Interviewer: The target is an S-protein homolog from Brassica: MNRLIAFMFISAMFFGLNEACKKNIVMISNQLYSSRGNLLIECSDNKGKFSSNLLSFDASPFIISFSDYRWPKETRWDCTISHGENNKFYYDLQVYHANFQRCGQFRSWIAKDDGIWFTESYEDPAGFVLPWKTRT

The starting binder is a nanobody, numbered sequentially along its chain: QVQLVESGGALVQPGGSLRLSCAASGRTSDISFMRWYRQAPGKEREWVAYIDVIRGGTLYEDSVKGRFTISRDDARNTVYLQMNSLKPEDTAVYYCAALLAGETDNELYWGQGTQVTVSS

The predicted pose of the binder on its target:
Amino acid sequence: MNRLIAFMFISAMFFGLNEACKKNIVMISNQLYSSRGNLLIECSDNKGKFSSNLLSFDASPFIISFSDYRWPKETRWDCTISHGENNKFYYDLQVYHANFQRCGQFRSWIAKDDGIWFTESYEDPAGFVLPWKTRT
Amino acid sequence: QVQLVESGGALVQPGGSLRLSCAASGRTSDISFMRWYRQAPGKEREWVAYIDVIRGGTLYEDSVKGRFTISRDDARNTVYLQMNSLKPEDTAVYYCAALLAGETDNELYWGQGTQVTVSS
Repeated sequence: MNRLIAFMFISAMFFGLNEACKKNIVMISNQLYSSRGNLLIECSDNKGKFSSNLLSFDASPFIISFSDYRWPKETRWDCTISHGENNKFYYDLQVYHANFQRCGQFRSWIAKDDGIWFTESYEDPAGFVLPWKTRT
Repeated sequence: QVQLVESGGALVQPGGSLRLSCAASGRTSDISFMRWYRQAPGKEREWVAYIDVIRGGTLYEDSVKGRFTISRDDARNTVYLQMNSLKPEDTAVYYCAALLAGETDNELYWGQGTQVTVSS
């Protein structure tokens, strides 16, 4: 850790600098390059907030912007992500979880033809994490 | 509660450059993302570029990658779109949009738009 960064961190704590807790982001992208189909996204948090979108192949990523609930309450977002004829390909996915309030968190989930890819950073390439399930 | 004003649209020749500005006012501390969209005559509005105003990350639509750059000036609550190597197909009304914290992409705030025309 840079000594200047450590000094600035200590100074901020001592002087009580009041910076608002930066909002968290969950981002869901449609990269179904083979099918070019729509991605159905249905999300809810642990207090009943609900958000859904039918995300076309060329659309910008779907974004959930939020703050964590205050301790002792956890924050959880869960999404069902579906595509294909009659939404036959899907995954029920916990896209975010925090046991205590955190700030500035980033979660990027990418739907590709082979499954779901994930990264926690704009700078890092996403990695494959989950194959699609199929409804019977 | 958030107002967005675009400026900088103009007529330019192919291969030229142009910088658009989007000034935000009102509840600007609640903004999580700033964005550029465009709409060509007879076409649907499409995204161009996103900037995460908190973390600084940027995203670009494929046809503008390497030619367009989104950036911000936090001190002035202003977002810029630098457009280089302009092509006739970049002709459109360019719109600035903002996403506020606690909202999703269904709840964007929009500016009025600024016309960009690329023609010889």

Designer: Every structure and outcome here comes from a prediction, with nothing measured in the lab.

Interviewer: Do L99F and E103D, together in CDR3, make the binder stick better to the target?

Designer: No, predicted binding stays roughly where it was. The binder's Leu99 rests against target Ile63, whereas Phe99 finds no lasting partner. Its Glu103 only grazes target Ser65, and the shorter Asp103 lies against target Lys49. Nearby, binder Arg35 takes over from Tyr50 in hydrogen bonding to target Ser60. Gains and losses may cancel, and the starting design remains the parent, on which the next step builds.

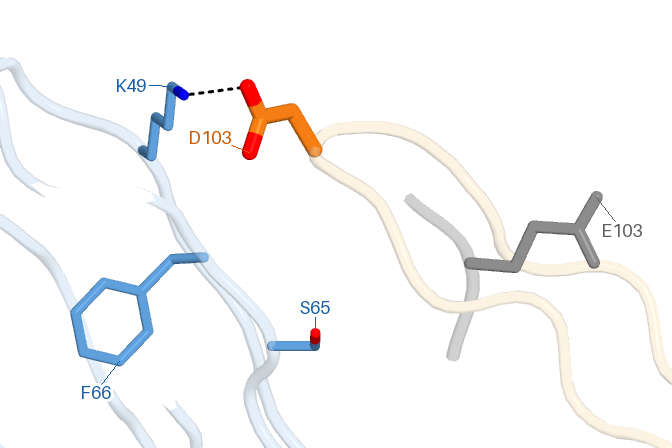
E103D with the old binder laid onto the new pose, showing the old side chain in gray, the new one in orange, and target Lys49, Ser65 and Phe66 in blue. The close-ups each come from a single predicted structure, whose polar contacts are dashed; a bond that most other predictions lack is treated as absent in the text.

Interviewer: What's the likely effect of G57I in CDR2?

Designer: Likely a loss in predicted binding, so the parent stays. The binder's Gly57 just brushes target Tyr122, and with isoleucine the binder cannot be placed reliably. A branched side chain may not fit there, or the loop may need glycine's backbone freedom.

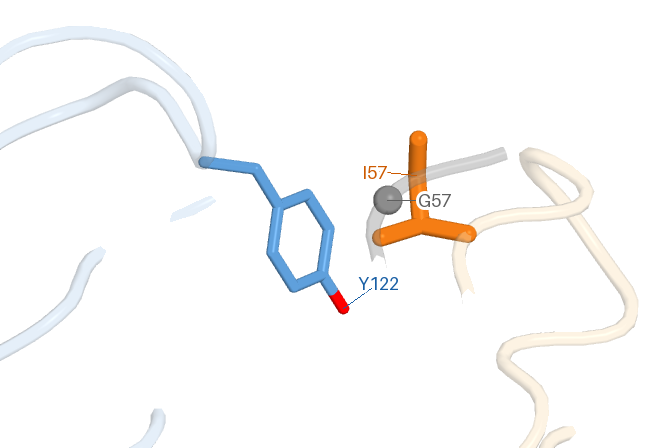
G57I, shown with target Tyr122.

Interviewer: Would R55N, also in CDR2, be considered an affinity-maturing change?

Designer: No, it sharply erodes predicted affinity and is dropped. The binder's Arg55 hydrogen bonds to the backbone of target Lys23 and Gly104 while lying against Ile25, Phe106 and Tyr122. Asparagine yields no dependable bound structure. It is probably too short to span those hydrophobic side chains and reach the backbone too.

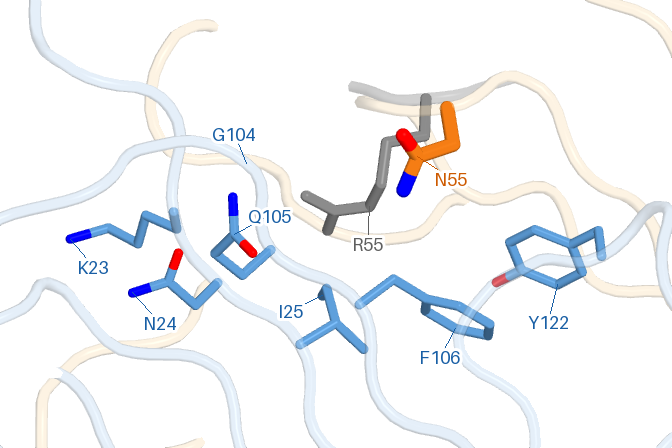
R55N among target residues including Lys23, Ile25, Gly104, Phe106 and Tyr122.

Interviewer: Any binding penalty from D52I with I54Y in the same loop?

Designer: Yes, a large predicted penalty, and neither is kept. In the parent, Asp52 hydrogen bonds to target Tyr122, and Ile54 leans on target Lys22 and Lys23. How the variant would sit is uncertain. Isoleucine cannot make that hydrogen bond, and tyrosine may crowd the lysines, but this step does not separate the two effects.

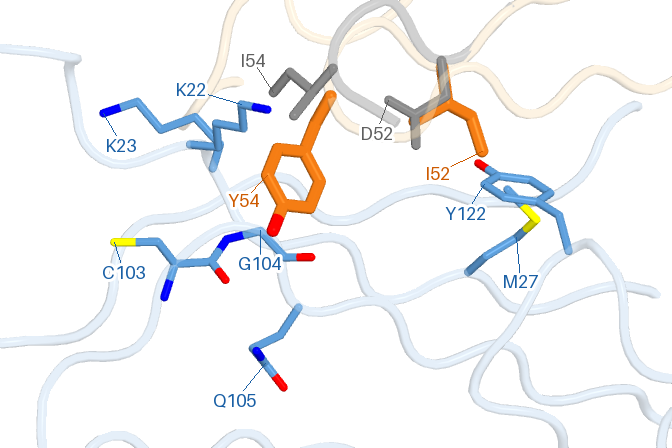
D52I and I54Y laid onto the parent's pose, with target residues including Lys22, Lys23, Met27 and Tyr122.

Interviewer: Is D52Y in CDR2 with D105M in CDR3 a gain-of-affinity pair?

Designer: No, it greatly reduces predicted affinity, so the parent stands. The binder gives up the Asp52 carboxylate that bonds to target Tyr122, along with Asp105, which only skims target Ile63. No trustworthy complex emerges. Both substitutions trade a small acid for a larger neutral residue, and either could be responsible.

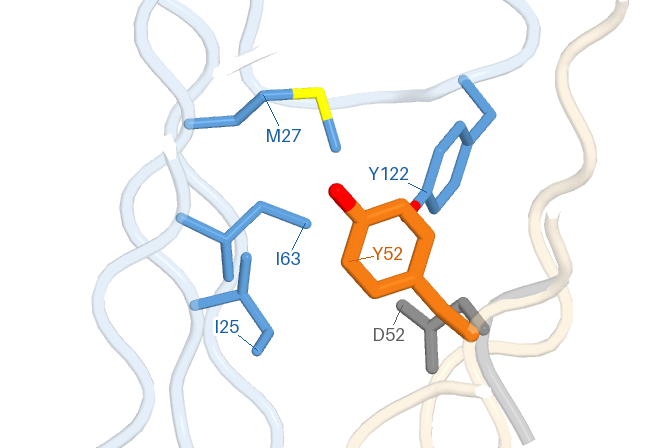
D52Y laid onto the parent's pose, with target Ile25, Met27, Ile63 and Tyr122.

Interviewer: Does Y50I in CDR2 make the binder stick better?

Designer: Yes, it improves predicted binding and joins the parent. The binder's Tyr50 hydrogen bonds to target Ser60 and presses against both Ser60 and Ile63, while Ile50 hardly reaches Ser60. Lost contacts do not explain a gain. Perhaps the smaller side chain lets the surrounding surfaces settle together more comfortably than the ring does.

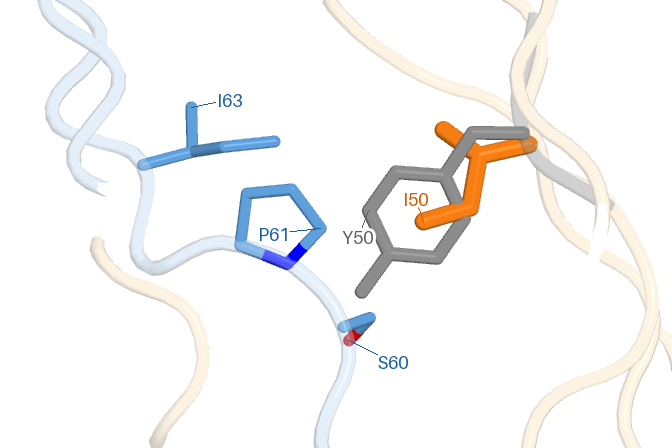
Y50I, shown with target Ser60, Pro61 and Ile63.

Interviewer: On that parent, what's the likely effect of R55V?

Designer: A large loss in binding is predicted, so Arg55 stays. In this parent it bonds to the backbone of target Gly104 and lies against target Phe106 and Tyr122. Valine leaves the binding arrangement unresolved. It is hydrophobic, but it lacks the reach and the side-chain hydrogen bond donors that this site seems to need.

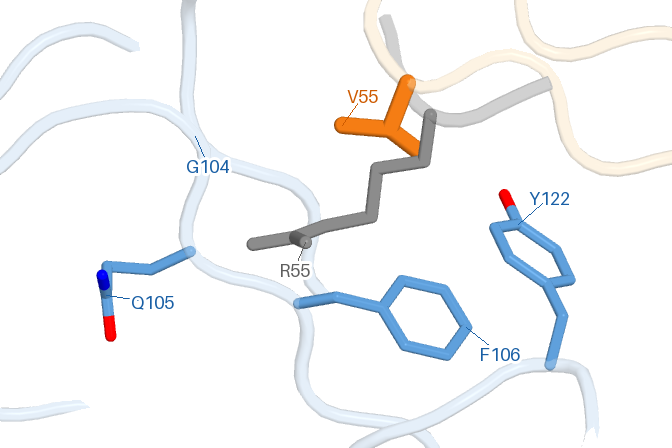
R55V, shown with target Gly104, Gln105, Phe106 and Tyr122.

Interviewer: Would T104G in CDR3 count as affinity-maturing?

Designer: Yes, it is predicted to mature affinity, and it is carried forward with Y50I. The binder's Thr104 touches target Ser51 and Phe62, while glycine holds no stable contact. Elsewhere, binder Leu59 meets target Tyr122, and framework Asp62 gains a hydrogen bond to target Tyr33. Some contacts go, including a backbone hydrogen bond between binder Gly102 and target Ser65. Glycine may let CDR3 relax so that the binder seats differently.

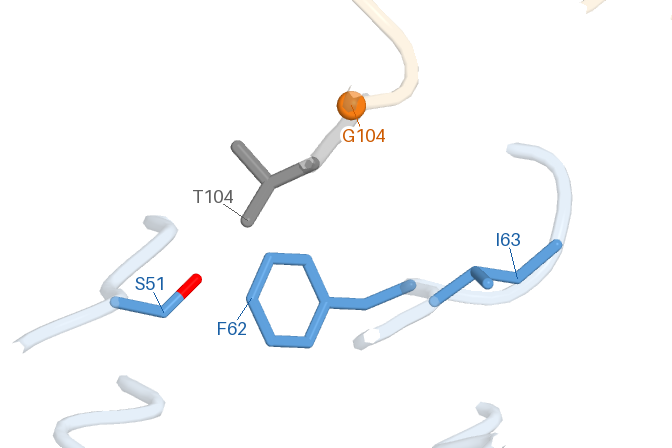
T104G, shown with target Ser51, Phe62 and Ile63.

Interviewer: Any binding penalty from I50F in CDR2 with A101P in CDR3?

Designer: Yes, a heavy one in the prediction, so both are discarded. The binder's Ile50 only brushes target Ser60 and Pro61, whereas Phe50 engages target Met27, Ile63 and Tyr122. But Pro101 loosens the contact Ala101 makes with target Lys23. Binder Trp47 also loses its hydrogen bond to the backbone of target Asp58, and binder Glu61 and Asp62 come close to that same acid. Charge repulsion may outweigh the new packing, with either the ring or the rigid proline causing the shift.

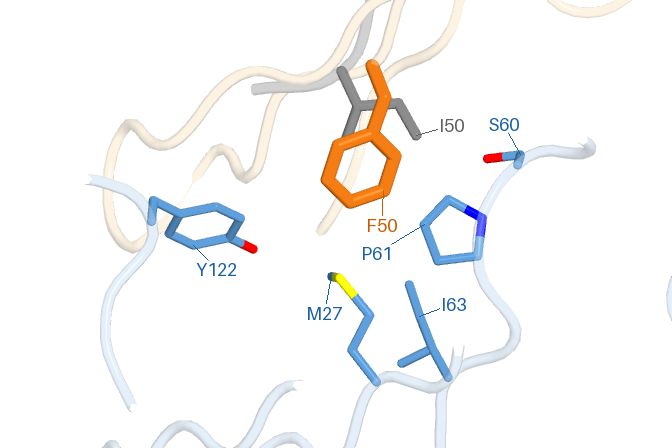
I50F, shown with target Met27, Ser60, Pro61, Ile63 and Tyr122.

Interviewer: Is R55H a gain-of-affinity substitution?

Designer: No, computed affinity falls steeply, and the parent is unchanged. Here binder Arg55 bonds to the backbone of target Lys23 and touches Ile25 and Phe106. His55 keeps that packing, adds target Gly104 and Tyr122, and bonds to the Gly104 backbone instead. Farther off, binder Asp62 loses its bond to target Tyr33. These contacts hardly explain so large a drop, so arginine's positive charge may matter, since histidine is mostly neutral.

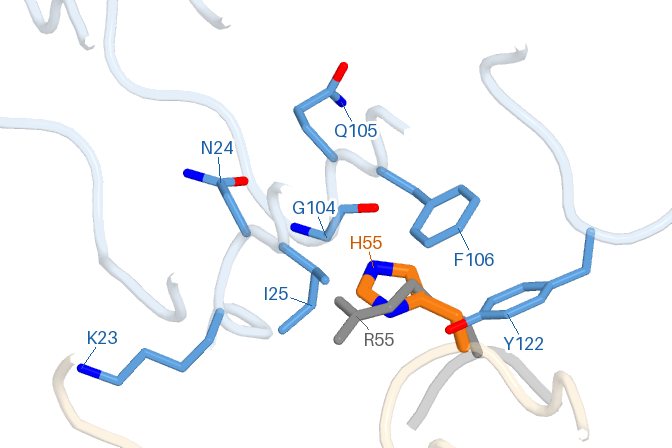
R55H among target residues including Lys23, Ile25, Gly104, Phe106 and Tyr122.

Interviewer: Does R55N combined with D105Y make the binder stick better?

Designer: No, modelled binding is far worse, and neither is kept. The binder's Asn55 touches only target Tyr122, giving up arginine's hold on Lys23, Ile25 and Phe106. Binder position 105 has no persistent contact as either aspartate or tyrosine. R55N alone is very costly on the starting design, so it could suffice here, though D105Y may contribute.

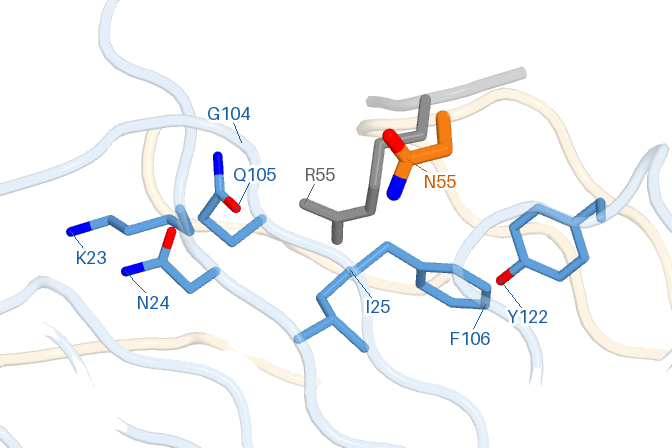
R55N, with the target's Lys23, Ile25, Gly104, Phe106 and Tyr122 among the residues drawn.

Interviewer: What's the likely effect of D105H alone?

Designer: Likely a large loss in predicted binding, so the binder keeps Asp105. Neither side chain holds on to the target, so direct contacts offer no explanation. The aspartate may support the shape of CDR3 or supply useful negative charge. That would also fit the losses with methionine and tyrosine, although those come with other substitutions.

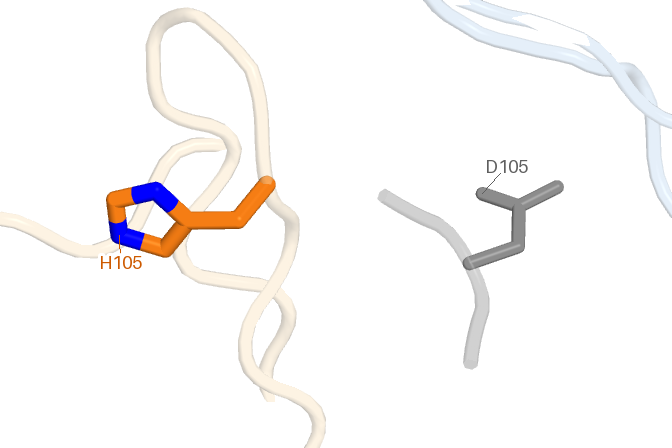
D105H with the old binder laid onto the new pose and no target residue close enough to draw.

Interviewer: Would D52W be considered affinity-maturing?

Designer: No, it is expected to erode affinity severely, and it is set aside. The binder's Asp52 nestles against target Tyr122 and hydrogen bonds to it, while the tryptophan variant has no convincing placement. This step isolates position 52 and suggests that it needs a small hydrogen bond acceptor, consistent with the pairs containing isoleucine and tyrosine there.

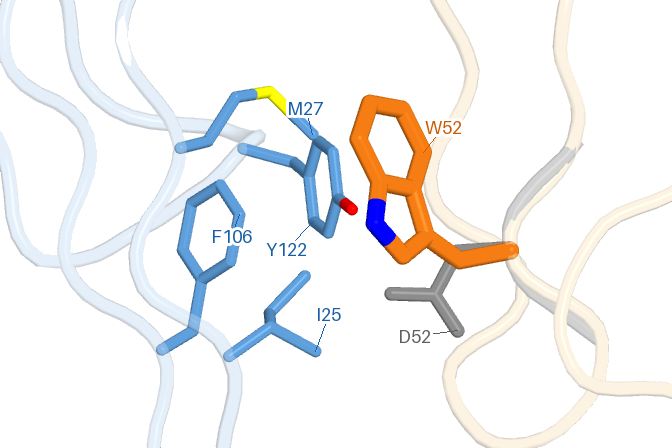
D52W laid onto the parent's pose, with target Ile25, Met27, Phe106 and Tyr122.

Interviewer: Any binding penalty from S32Y in CDR1 with L99E in CDR3?

Designer: None; it's a large predicted bonus, and both enter the parent. Beforehand, neither binder Ser32 nor Leu99 has a consistent contact. Tyr32 lies along target Lys23 and hydrogen bonds to its backbone, while Glu99 just grazes target Ile63. Binder Arg55 also regains target Tyr122. An aromatic ring suits lysine's long hydrocarbon stem, and an added acid may complement the target's lysines. Tyr32 has the clearer contacts, but the gain belongs to the pair.

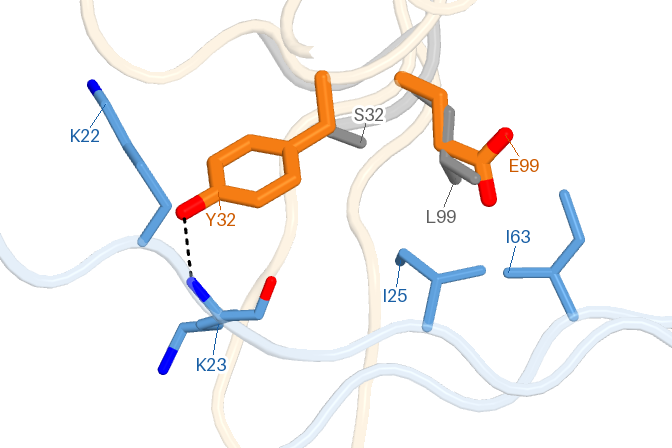
S32Y and L99E, shown with target Lys22, Lys23, Ile25 and Ile63.

Interviewer: Is N106H in CDR3 a gain-of-affinity substitution?

Designer: No, predicted affinity is essentially unchanged, so the parent retains Asn106. Both side chains hydrogen bond to target Ser65. Histidine also rests on target Ile63, and the backbone of binder Gly102 gains a bond to Ser65, without evident benefit. Either polar residue seems able to fill this role.

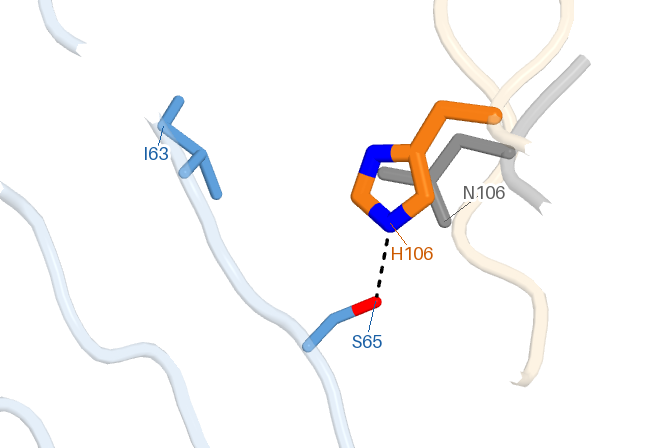
N106H, shown with target Ile63 and Ser65.

Interviewer: Which design comes out best overall?

Designer: The one carrying S32Y, Y50I, L99E and T104G. It is predicted to bind far better than the starting design, and its interface is modelled with confidence.

Its sequence is: QVQLVESGGALVQPGGSLRLSCAASGRTSDIYFMRWYRQAPGKEREWVAIIDVIRGGTLYEDSVKGRFTISRDDARNTVYLQMNSLKPEDTAVYYCAAELAGEGDNELYWGQGTQVTVSS

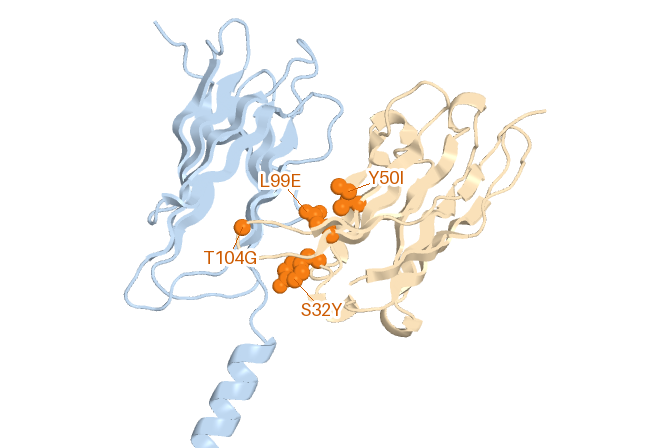
The whole final complex, with the target in pale blue, the binder in pale orange, and the side chains that differ from the start as orange spheres.

Interviewer: What does this target want from a binder?

Designer: The predictions favor a CDR2 built around Arg55 and Asp52. The long, positive arginine reaches the backbone of target Lys23 and Gly104 across Ile25, Phe106 and Tyr122, while the small aspartate bonds to Tyr122. Around them, hydrophobic side chains cover the target's nonpolar surface, with binder Phe33 on the strand residues Ile25 and Ile63, and binder Leu59 on Met27, Pro61 and Tyr122.

The target's lysines are met by both packing and charge. Binder Tyr32 and Ala101 lie against Lys23, binder Ile54 against Lys22, and binder Glu103 forms salt bridges with Lys23 and Lys49. Hydrogen bonds complete the modelled interface, from binder Arg35, Trp47, Asp62 and Asn106 to target Ser60, the Asp58 backbone, Tyr33 and Ser65, respectively.

The predictions also favor isoleucine over tyrosine at binder position 50, glycine over threonine at 104, and Tyr32 together with Glu99. They argue against shorter or neutral replacements for Arg55, bulky residues at 52 or 57, and Phe50 combined with Pro101, which brings binder acids near target Asp58. They favor keeping the binder's Asp105 as well, even though it makes no lasting contact with the target.